# Designing a nanobody against a thioredoxin domain

The target is a thioredoxin domain-containing protein from Gammaproteobacteria. The binder, a nanobody, sits on a patch of loops and neighboring helices. The structures and binding effects described here come from a prediction model, so they are plausible estimates rather than measurements.

Target sequence: MRMRFPVLTQFDFHHRLAETPGTALVLFTAPGCGACRRMRAALAALAPEHPEWRIFEVDAGQDLALTREFEVFHLPGLFLYRGGRYHAALEVASIPARVEAAVDALSAQPPEEAP

Starting nanobody: QVQLVESGGGLVQAGGSLRLSCAASGNISNFYPMGWYRQTPGSQRELVATIFISPDYPAGNTNYVDSVKGRFTISGDNAKNTVYLQMSSLKPEDTAVYYCNLYQLSDTSPEKGDYWGQGTQVTVSS

The predicted pose of the binder on its target:
């Protein structure tokens, strides 16, 4: 199954995230990235169980302005937004249960500083 | 850990052509977006062109700023970790210092960095 989440660019990223209530996840990917495909699959498996989540992608190789802004050097990059504001970076294995647990745990913590 | 060696700048008459080269060496990740930026005194560095090179996409995927579309071409030689900027139909407003950039991305390696060359002057006379 080929599922890509809606792609954001430097031109709509901040507006789209600020307008998104609740939980949003942002996945930085690049073509040819095997780890990125695995994380996308994990998020796709979680999405039906979390219809309130909004999941977006950024093409890290194409949108270098966003990639630099978030200081993404390791793919995939995964970031949590809460209530339209940056909340945290997720450093977690691409296993659905682990991603879900990380989102829950980070959501219970105060927001971290954005990069 | 990454060195960028630029060449090909110089003085040229309006309407002329130049080819810039940028060779990368060192510990380079398996994905490396590379590109050219330019800067005039008193202004911020501006994107000119980028190319995304990966093992699965050796021909690269390119982007250009509107003001150079149709006149400049970025290309890559993945085997040499080198990118080129072919500049044609040059105008006086293309006069700037041109900087090569390599941004490290990886899904398998700890290497990271945002590397810039020393710059090469391009001067276009009328």
């Amino acid at each position: 199954m080929r599922m890509r989440f809606p792609v954001l660019t430097q031109f709509d990223f901040h507006h789209r995230l600020a307008e998104t209530p609740g939980t949003a996840l942002v996945l930085f990917t690049a073509p040819g990235c095997g780890a990125c495909r695995r994380m996308r699959a994990a998020l796709a498996a979680l999405a039906p169980e979390h219809p309130e989540w909004r999941i977006f992608e950024v093409d890290a190789g194409q949108d270098l302005a966003l990639t630099r802004e978030f200081e993404v050097f390791h793919l995939p990059g995964l970031f949590l937004y809460r209530g339209g504001r940056y909340h945290a970076a997720l450093e977690v294995a691409s296993i659905p249960a682990r991603v879900e647990a990380a989102v829950d745990a980070l959501s219970a913590q105060p927001p971290e500083e954005a990069p | 850990q990454v060195q960028l060696v630029e060449s090909g700048g110089g003085l040229v008459q309006a309407g002329g052509s130049l080819r810039l080269s940028c060779a990368a060496s060192g510990n380079i990740s398996n994905f490396y977006p590379m590109g050219w930026y330019r800067q005039t005194p008193g202004s911020q560095r501006e994107l000119v062109a980028t190319i995304f090179i990966s093992p699965d996409y050796p021909a690269g995927n390119t982007n250009y700023v509107d003001s150079v579309k149709g006149r400049f071409t970025i290309s890559g030689d993945n085997a040499k970790n080198t990118v080129y900027l072919q500049m044609s139909s040059l105008k006086p407003e293309d006069t700037a210092v041109y900087y090569c950039n390599l941004y490290q991305l990886s899904d398998t390696s700890p290497e990271k960095g945002d590397y810039w060359g020393q710059g090469t002057q391009v001067t276009v006379s009328s």

Numbering runs sequentially along each chain, with no antibody scheme. The target's site comprises the stretches A30 to A35, A60 to R68, and E71 to L75. All mutations are in the nanobody, and each variant is built on and compared with the running best.

1. What does S54N/D56E do in CDR2? The modelled interaction gets stronger. S54 only grazes target P31 and D56 lies against target G32, whereas both replacements rest on P31 and the binder's P55 takes over at G32. The longer side chains may fit this loop better, though their separate effects are unknown. This variant becomes the running best.

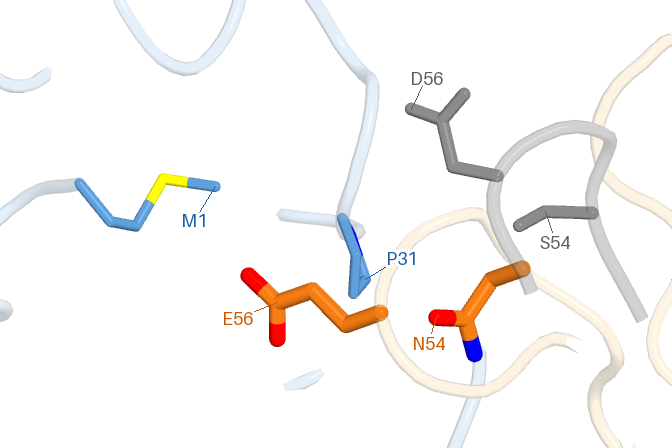
S54N/D56E near target M1 and P31, with the old binder laid onto the new pose, old side chains in gray, new ones in orange and target residues in blue. In every panel, a dashed line is a polar contact in that particular model; the text follows the consensus of the predictions, so the two can differ.

2. How does Y103L/D107E fare in CDR3? Computed binding goes down sharply, and the model cannot place the binder reliably. Y103 normally lies against target L64, T67, R68 and F73 and hydrogen bonds to the backbone of T67 and V72. Leucine has neither its ring nor its hydroxyl, a plausible cause, although the simultaneous change at D107, beside target C33 and G34, prevents a firm assignment.

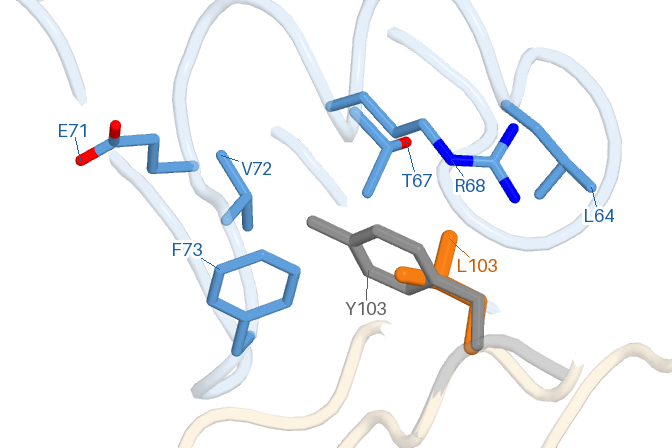
Y103L with target L64, T67, R68, V72 and F73.

3. What about F52M/N101S/Y103H/L105F? The calculation strongly disfavors it and gives no trustworthy pose. In the running best, F52 covers target A30 and G61, N101 hydrogen bonds to target R68, and L105 nestles among target A60, V72, F73 and L75. Shortening N101, enlarging L105 or swapping out either aromatic residue could each spoil the fit.

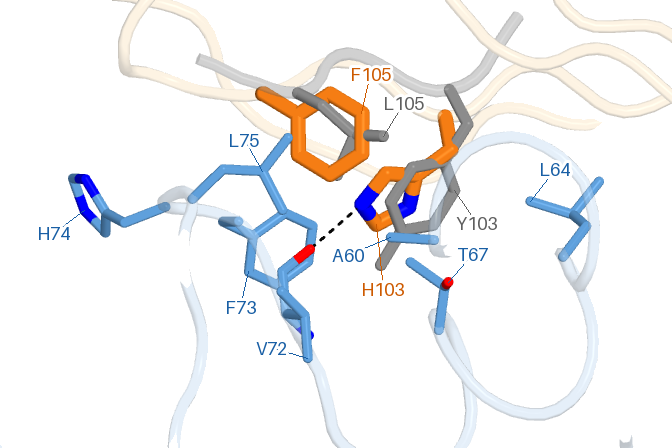
Y103H and L105F with target A60, L64, T67, V72, F73 and L75.

4. What happens with Y103F/K112H? This is expected to be a weaker binder. F103 keeps the tyrosine's ring contacts but, lacking a hydroxyl, loses the hydrogen bonds to the backbone of target T67 and V72. H112 still touches target F73 and adds H74. The missing hydrogen bonds are the likeliest cost, though the pair is not separated.

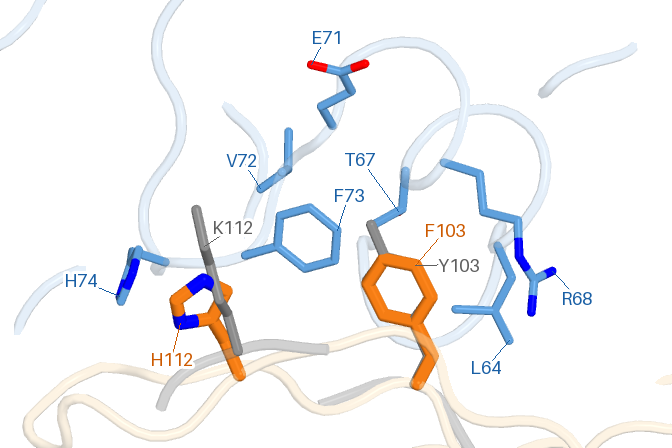
Y103F/K112H with target T67, R68, V72, F73 and H74.

5. Where does S106Q/S109A lead? The modelled interface deteriorates badly. Q106 preserves the backbone pairing with target F73 and L75, but A109 only brushes target H74, to which S109 makes a backbone hydrogen bond. The binder's D107 also slips off target C33, while its E56 gains a salt bridge to target R2. These shifts do not readily explain so large a drop.

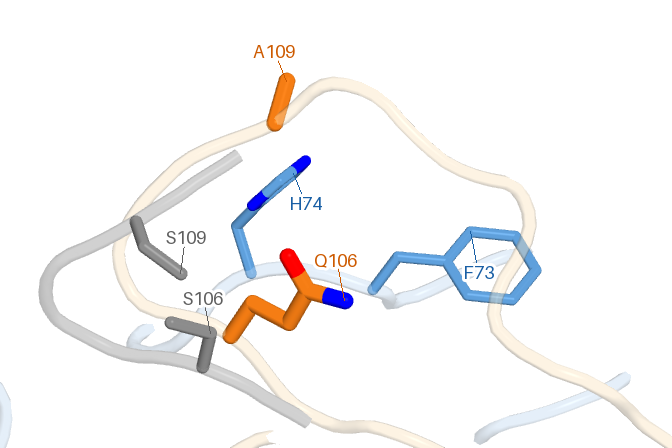
S106Q/S109A with target F73 and H74.

6. What is the effect of two tyrosines, F52Y/L105Y? Predicted binding falls steeply, leaving the pose uncertain. F52Y adds a hydroxyl to a ring facing target A30 and G61. L105Y puts a larger, more polar side chain into the hydrophobic spot beside target V72 and L75. Crowding or a buried, unpaired hydroxyl could matter at either position.

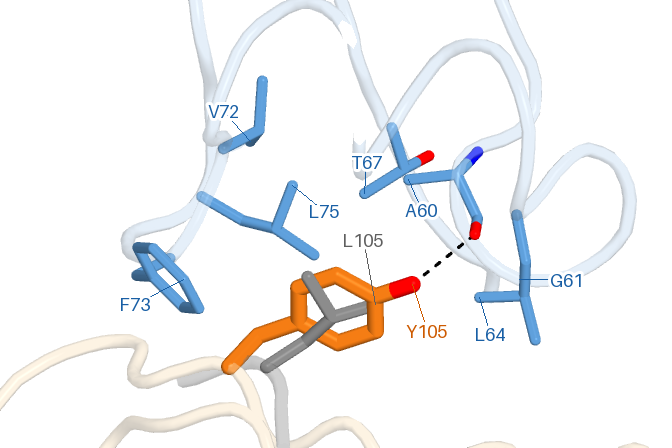
L105Y with target A60, V72, F73 and L75.

7. How does F31M/E56D/Q104E/E111G compare? The modelled interaction gets weaker. M31 trades target G32 for L75 while staying on C33, and the shorter D56 lets go of target P31. Nearby, the binder's P55 leaves target G32, although its F52 and Y57 gain contact with P31. Positions 104 and 111 remain peripheral. With so much reshuffling, no single cause stands out.

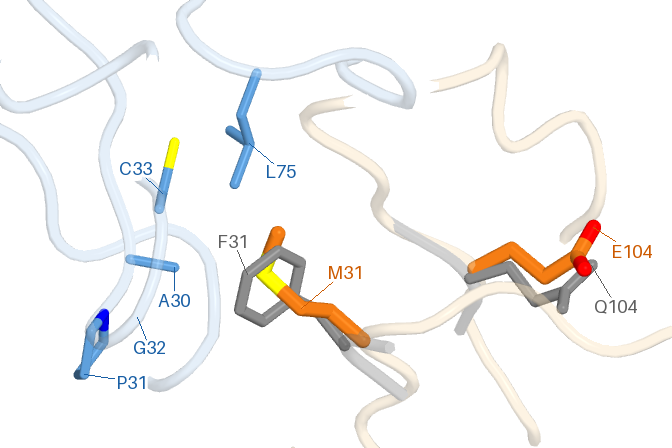
F31M and Q104E, with target P31, G32, C33 and L75.

8. And N54G/L105Y? It is heavily disfavored by the calculation, with no dependable placement on the target. Glycine removes the side chain resting on target P31, and tyrosine again replaces the leucine beside target A60 and L75. A second steep drop involving L105Y suggests that this spot is too tight for it, though it is never tested alone.

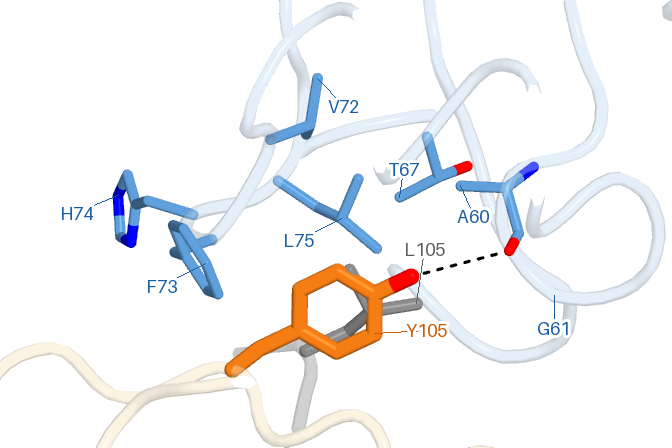
L105Y with target A60, V72, F73, H74 and L75.

9. What comes of D107H/P110T? Computed binding goes down. H107 still lies against target C33 and L75 but loses the aspartate's hydrogen bond to the backbone of target G34. Position 110 only skims target H74 either way. G34 sits at the start of a helix, where exposed backbone NH groups welcome a negative charge, so losing the carboxylate probably matters.

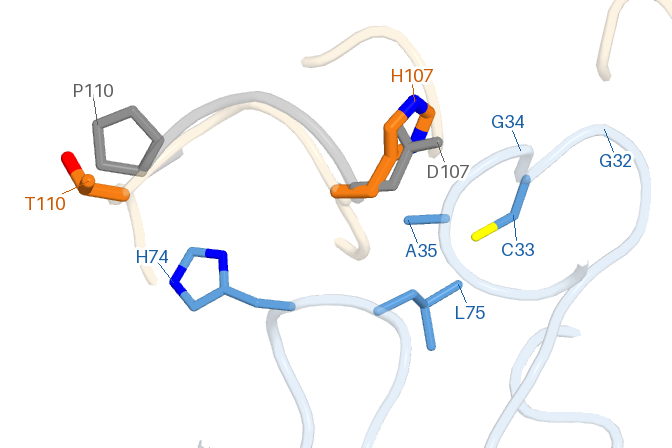
D107H/P110T with target C33, G34, A35, H74 and L75.

10. How does the model treat F52E/S106P? It predicts a much weaker binder and cannot settle on a pose. Glutamate brings a charge to the nonpolar contact with target A30 and G61. Proline has no backbone NH, so it cannot fully reproduce the pairing of S106 with target F73 and L75. Either could be enough.

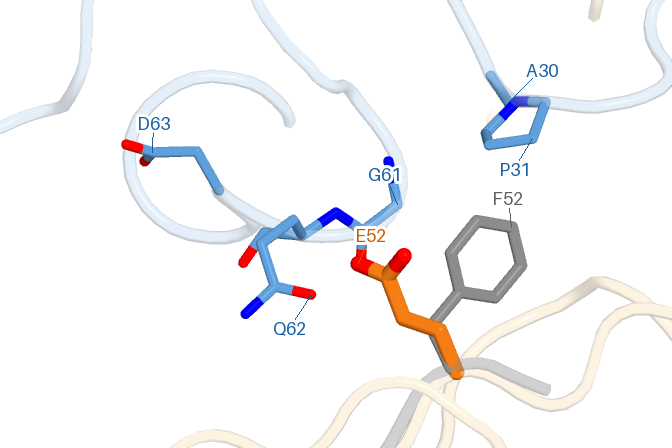
F52E with target A30, P31, G61 and D63, the variant laid onto the earlier design's pose.

11. What does F31W/T50D/F52L/N101V bring? The modelled interface deteriorates severely, and its geometry becomes unreliable. Valine cannot supply the hydrogen bond from N101 to target R68, and leucine replaces the flat ring over target A30 and G61. The variant also adds bulk by target C33 and a charge near target L64, so the blame cannot be divided.

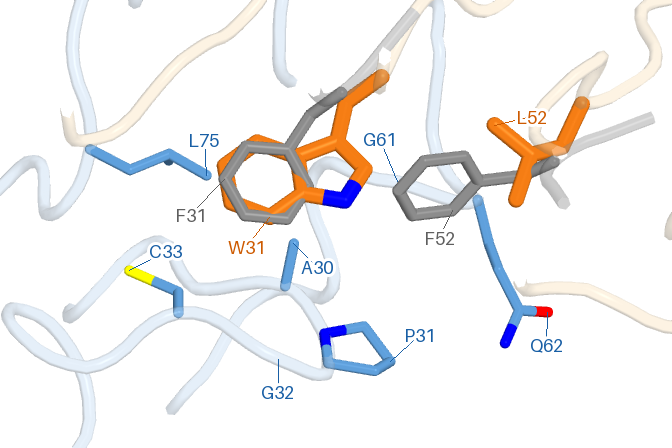
F31W and F52L with target A30, P31, G32, C33 and G61.

12. What follows from E56K/Y103R/P110Q/D114S? Computed binding plunges, with no credible pose. D114S removes a salt bridge to target R68, while Y103R places a positive charge where the tyrosine lies against that same arginine. Repulsion is a reasonable guess, although the charge reversal near target P31 and the lost proline near target H74 may contribute.

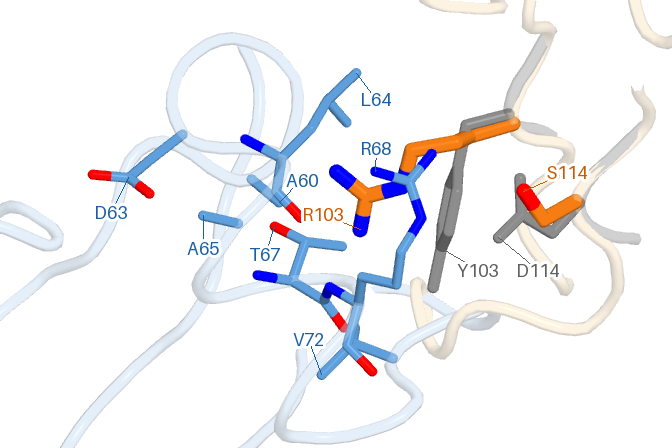
Y103R and D114S with target L64, T67, R68 and V72, the variant laid onto the earlier design's pose.

13. How does F31I/P33V/D107E/K112R turn out? The modelled interface improves. E107 keeps the hydrogen bond to the backbone of target G34 and adds bonds to target A35 and H74. R112 stays on target F73 and forms a salt bridge with target E71. V33 covers target G61 and L64 as proline does, while I31 drifts out of contact. The new polar contacts plausibly drive the gain, though none is isolated. D107E also appears in variant 2, which casts more suspicion on Y103L there. All four mutations enter the running best.

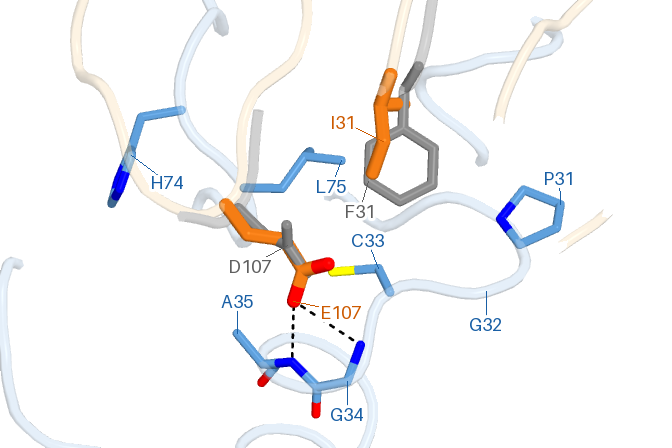
D107E and F31I with target G32, C33, G34, A35, H74 and L75.

14. What about Y57D/Y103S/S106D/R112K? The modelled interaction gets far weaker, and the pose is in doubt. Y57D takes a ring off target P31, and serine is too short to span the surface Y103 covers from target L64 to F73. S106D adds a charge at the backbone pairing, and R112K restores the lysine that made no bridge to target E71. Several losses may add up.

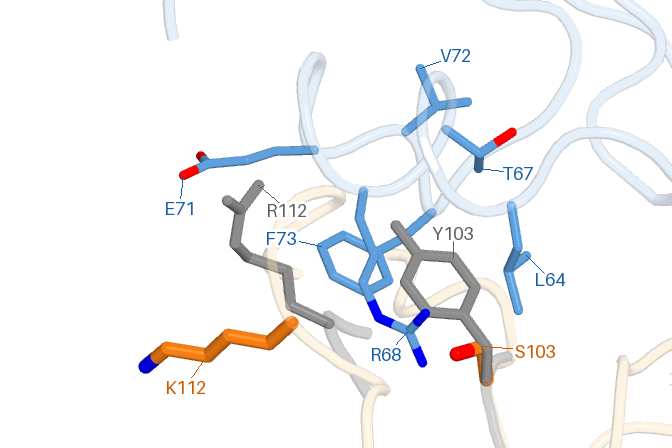
Y103S and R112K with target L64, T67, R68, E71 and F73, the variant laid onto the earlier design's pose.

15. How does Y103F/L105I/S109G/G113Y perform? The calculation disfavors it by a wide margin and finds no convincing pose. Phenylalanine again lacks the hydroxyl that reaches the target backbone, and isoleucine changes the branching against target A60 and L75. Both glycine swaps, near target F73, may alter the shape of CDR3. Y103F kept a pose in variant 4, so its companions probably share responsibility.

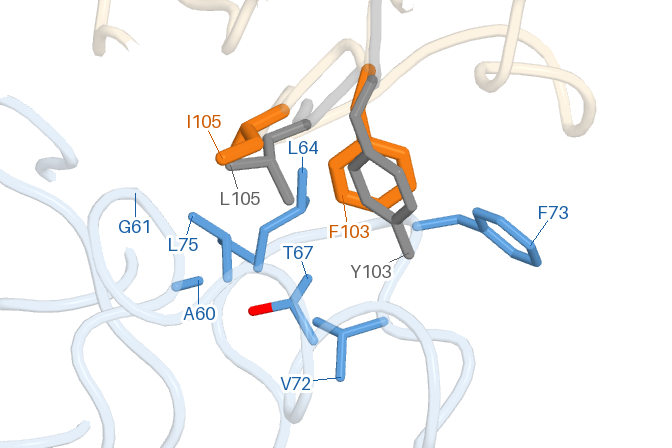
Y103F and L105I with target A60, L64, T67, V72, F73 and L75.

16. What does S29Y/Y32R do in CDR1? Computed binding goes up. Neither position holds a lasting contact with the target, before or after, and the only gain is that the binder's L105 returns to target F73. An indirect effect on loop shape is possible, but the contacts do not explain the result. Both mutations join the running best.

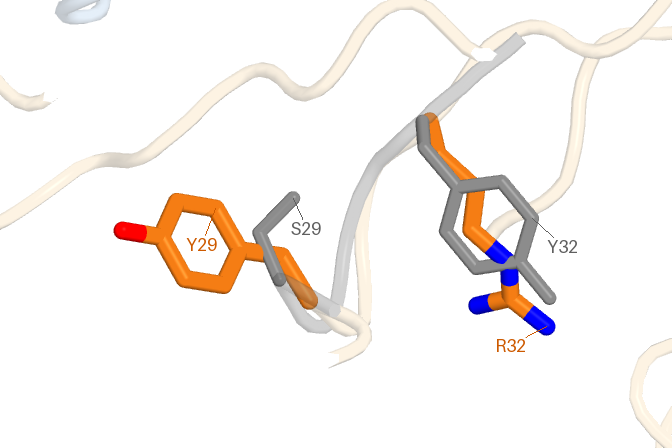
S29Y/Y32R, with no target residue close enough to be drawn.

17. What happens with V33W/Y57T? Predicted binding stays about level. W33 keeps the contacts with target G61 and L64, reaches Q62, and hydrogen bonds to the backbone of A60. T57 gives up the tyrosine's hold on target P31 and G32, and the binder's N54 loses a hydrogen bond to the P31 backbone. Gains and losses may cancel, and the running best is unchanged.

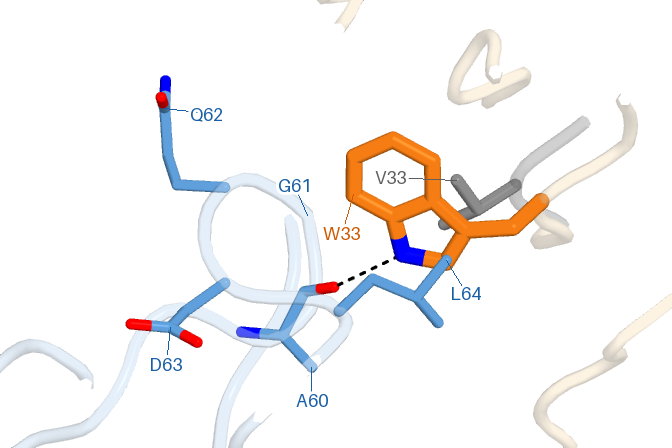
V33W with target A60, G61, Q62 and L64.

The best design overall is variant 16, carrying S29Y/F31I/Y32R/P33V/S54N/D56E/D107E/K112R. It has a confidently modelled interface and is expected to be a much stronger binder than the starting nanobody.

Final nanobody: QVQLVESGGGLVQAGGSLRLSCAASGNIYNIRVMGWYRQTPGSQRELVATIFINPEYPAGNTNYVDSVKGRFTISGDNAKNTVYLQMSSLKPEDTAVYYCNLYQLSETSPERGDYWGQGTQVTVSS

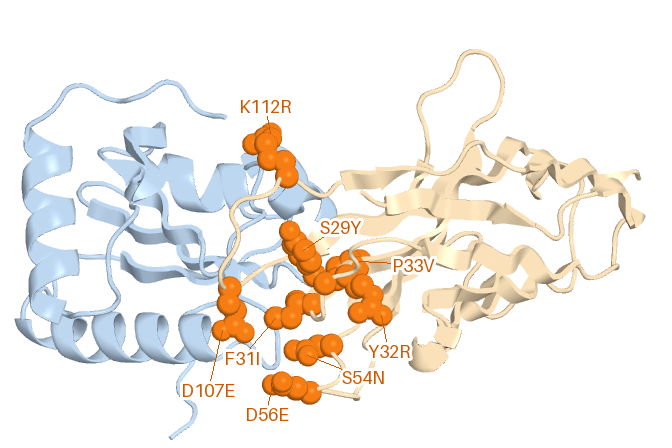
The final complex, with the target in pale blue, the binder in pale orange and side chains that differ from the start as orange spheres.

So what does this target want? Since mutations always come in groups, these preferences are inferences. In CDR3, the predictions favor tyrosine at 103, with its ring against target L64, R68 and F73 and its hydroxyl reaching the backbone of T67 and V72. They favor leucine at 105 beside target A60 and L75, and serine at 106, whose backbone pairs with target F73 and L75. An acidic residue at 107, glutamate in the best design, suits the helix start at target G34 and A35.

The favored design also complements the target's charges: binder Y37, N101 and D114 surround target R68, and binder R112 meets target E71. Binder F52, N54 and Y57 cover the loop around target P31, while position 33, facing target L64, appears to accept nonpolar residues of quite different sizes.

The predictions argue against replacing binder F52 or Y103, putting an aromatic ring at 105, disturbing the loop at 106, dropping the carboxylate at 107, or stripping target R68 of its polar partners.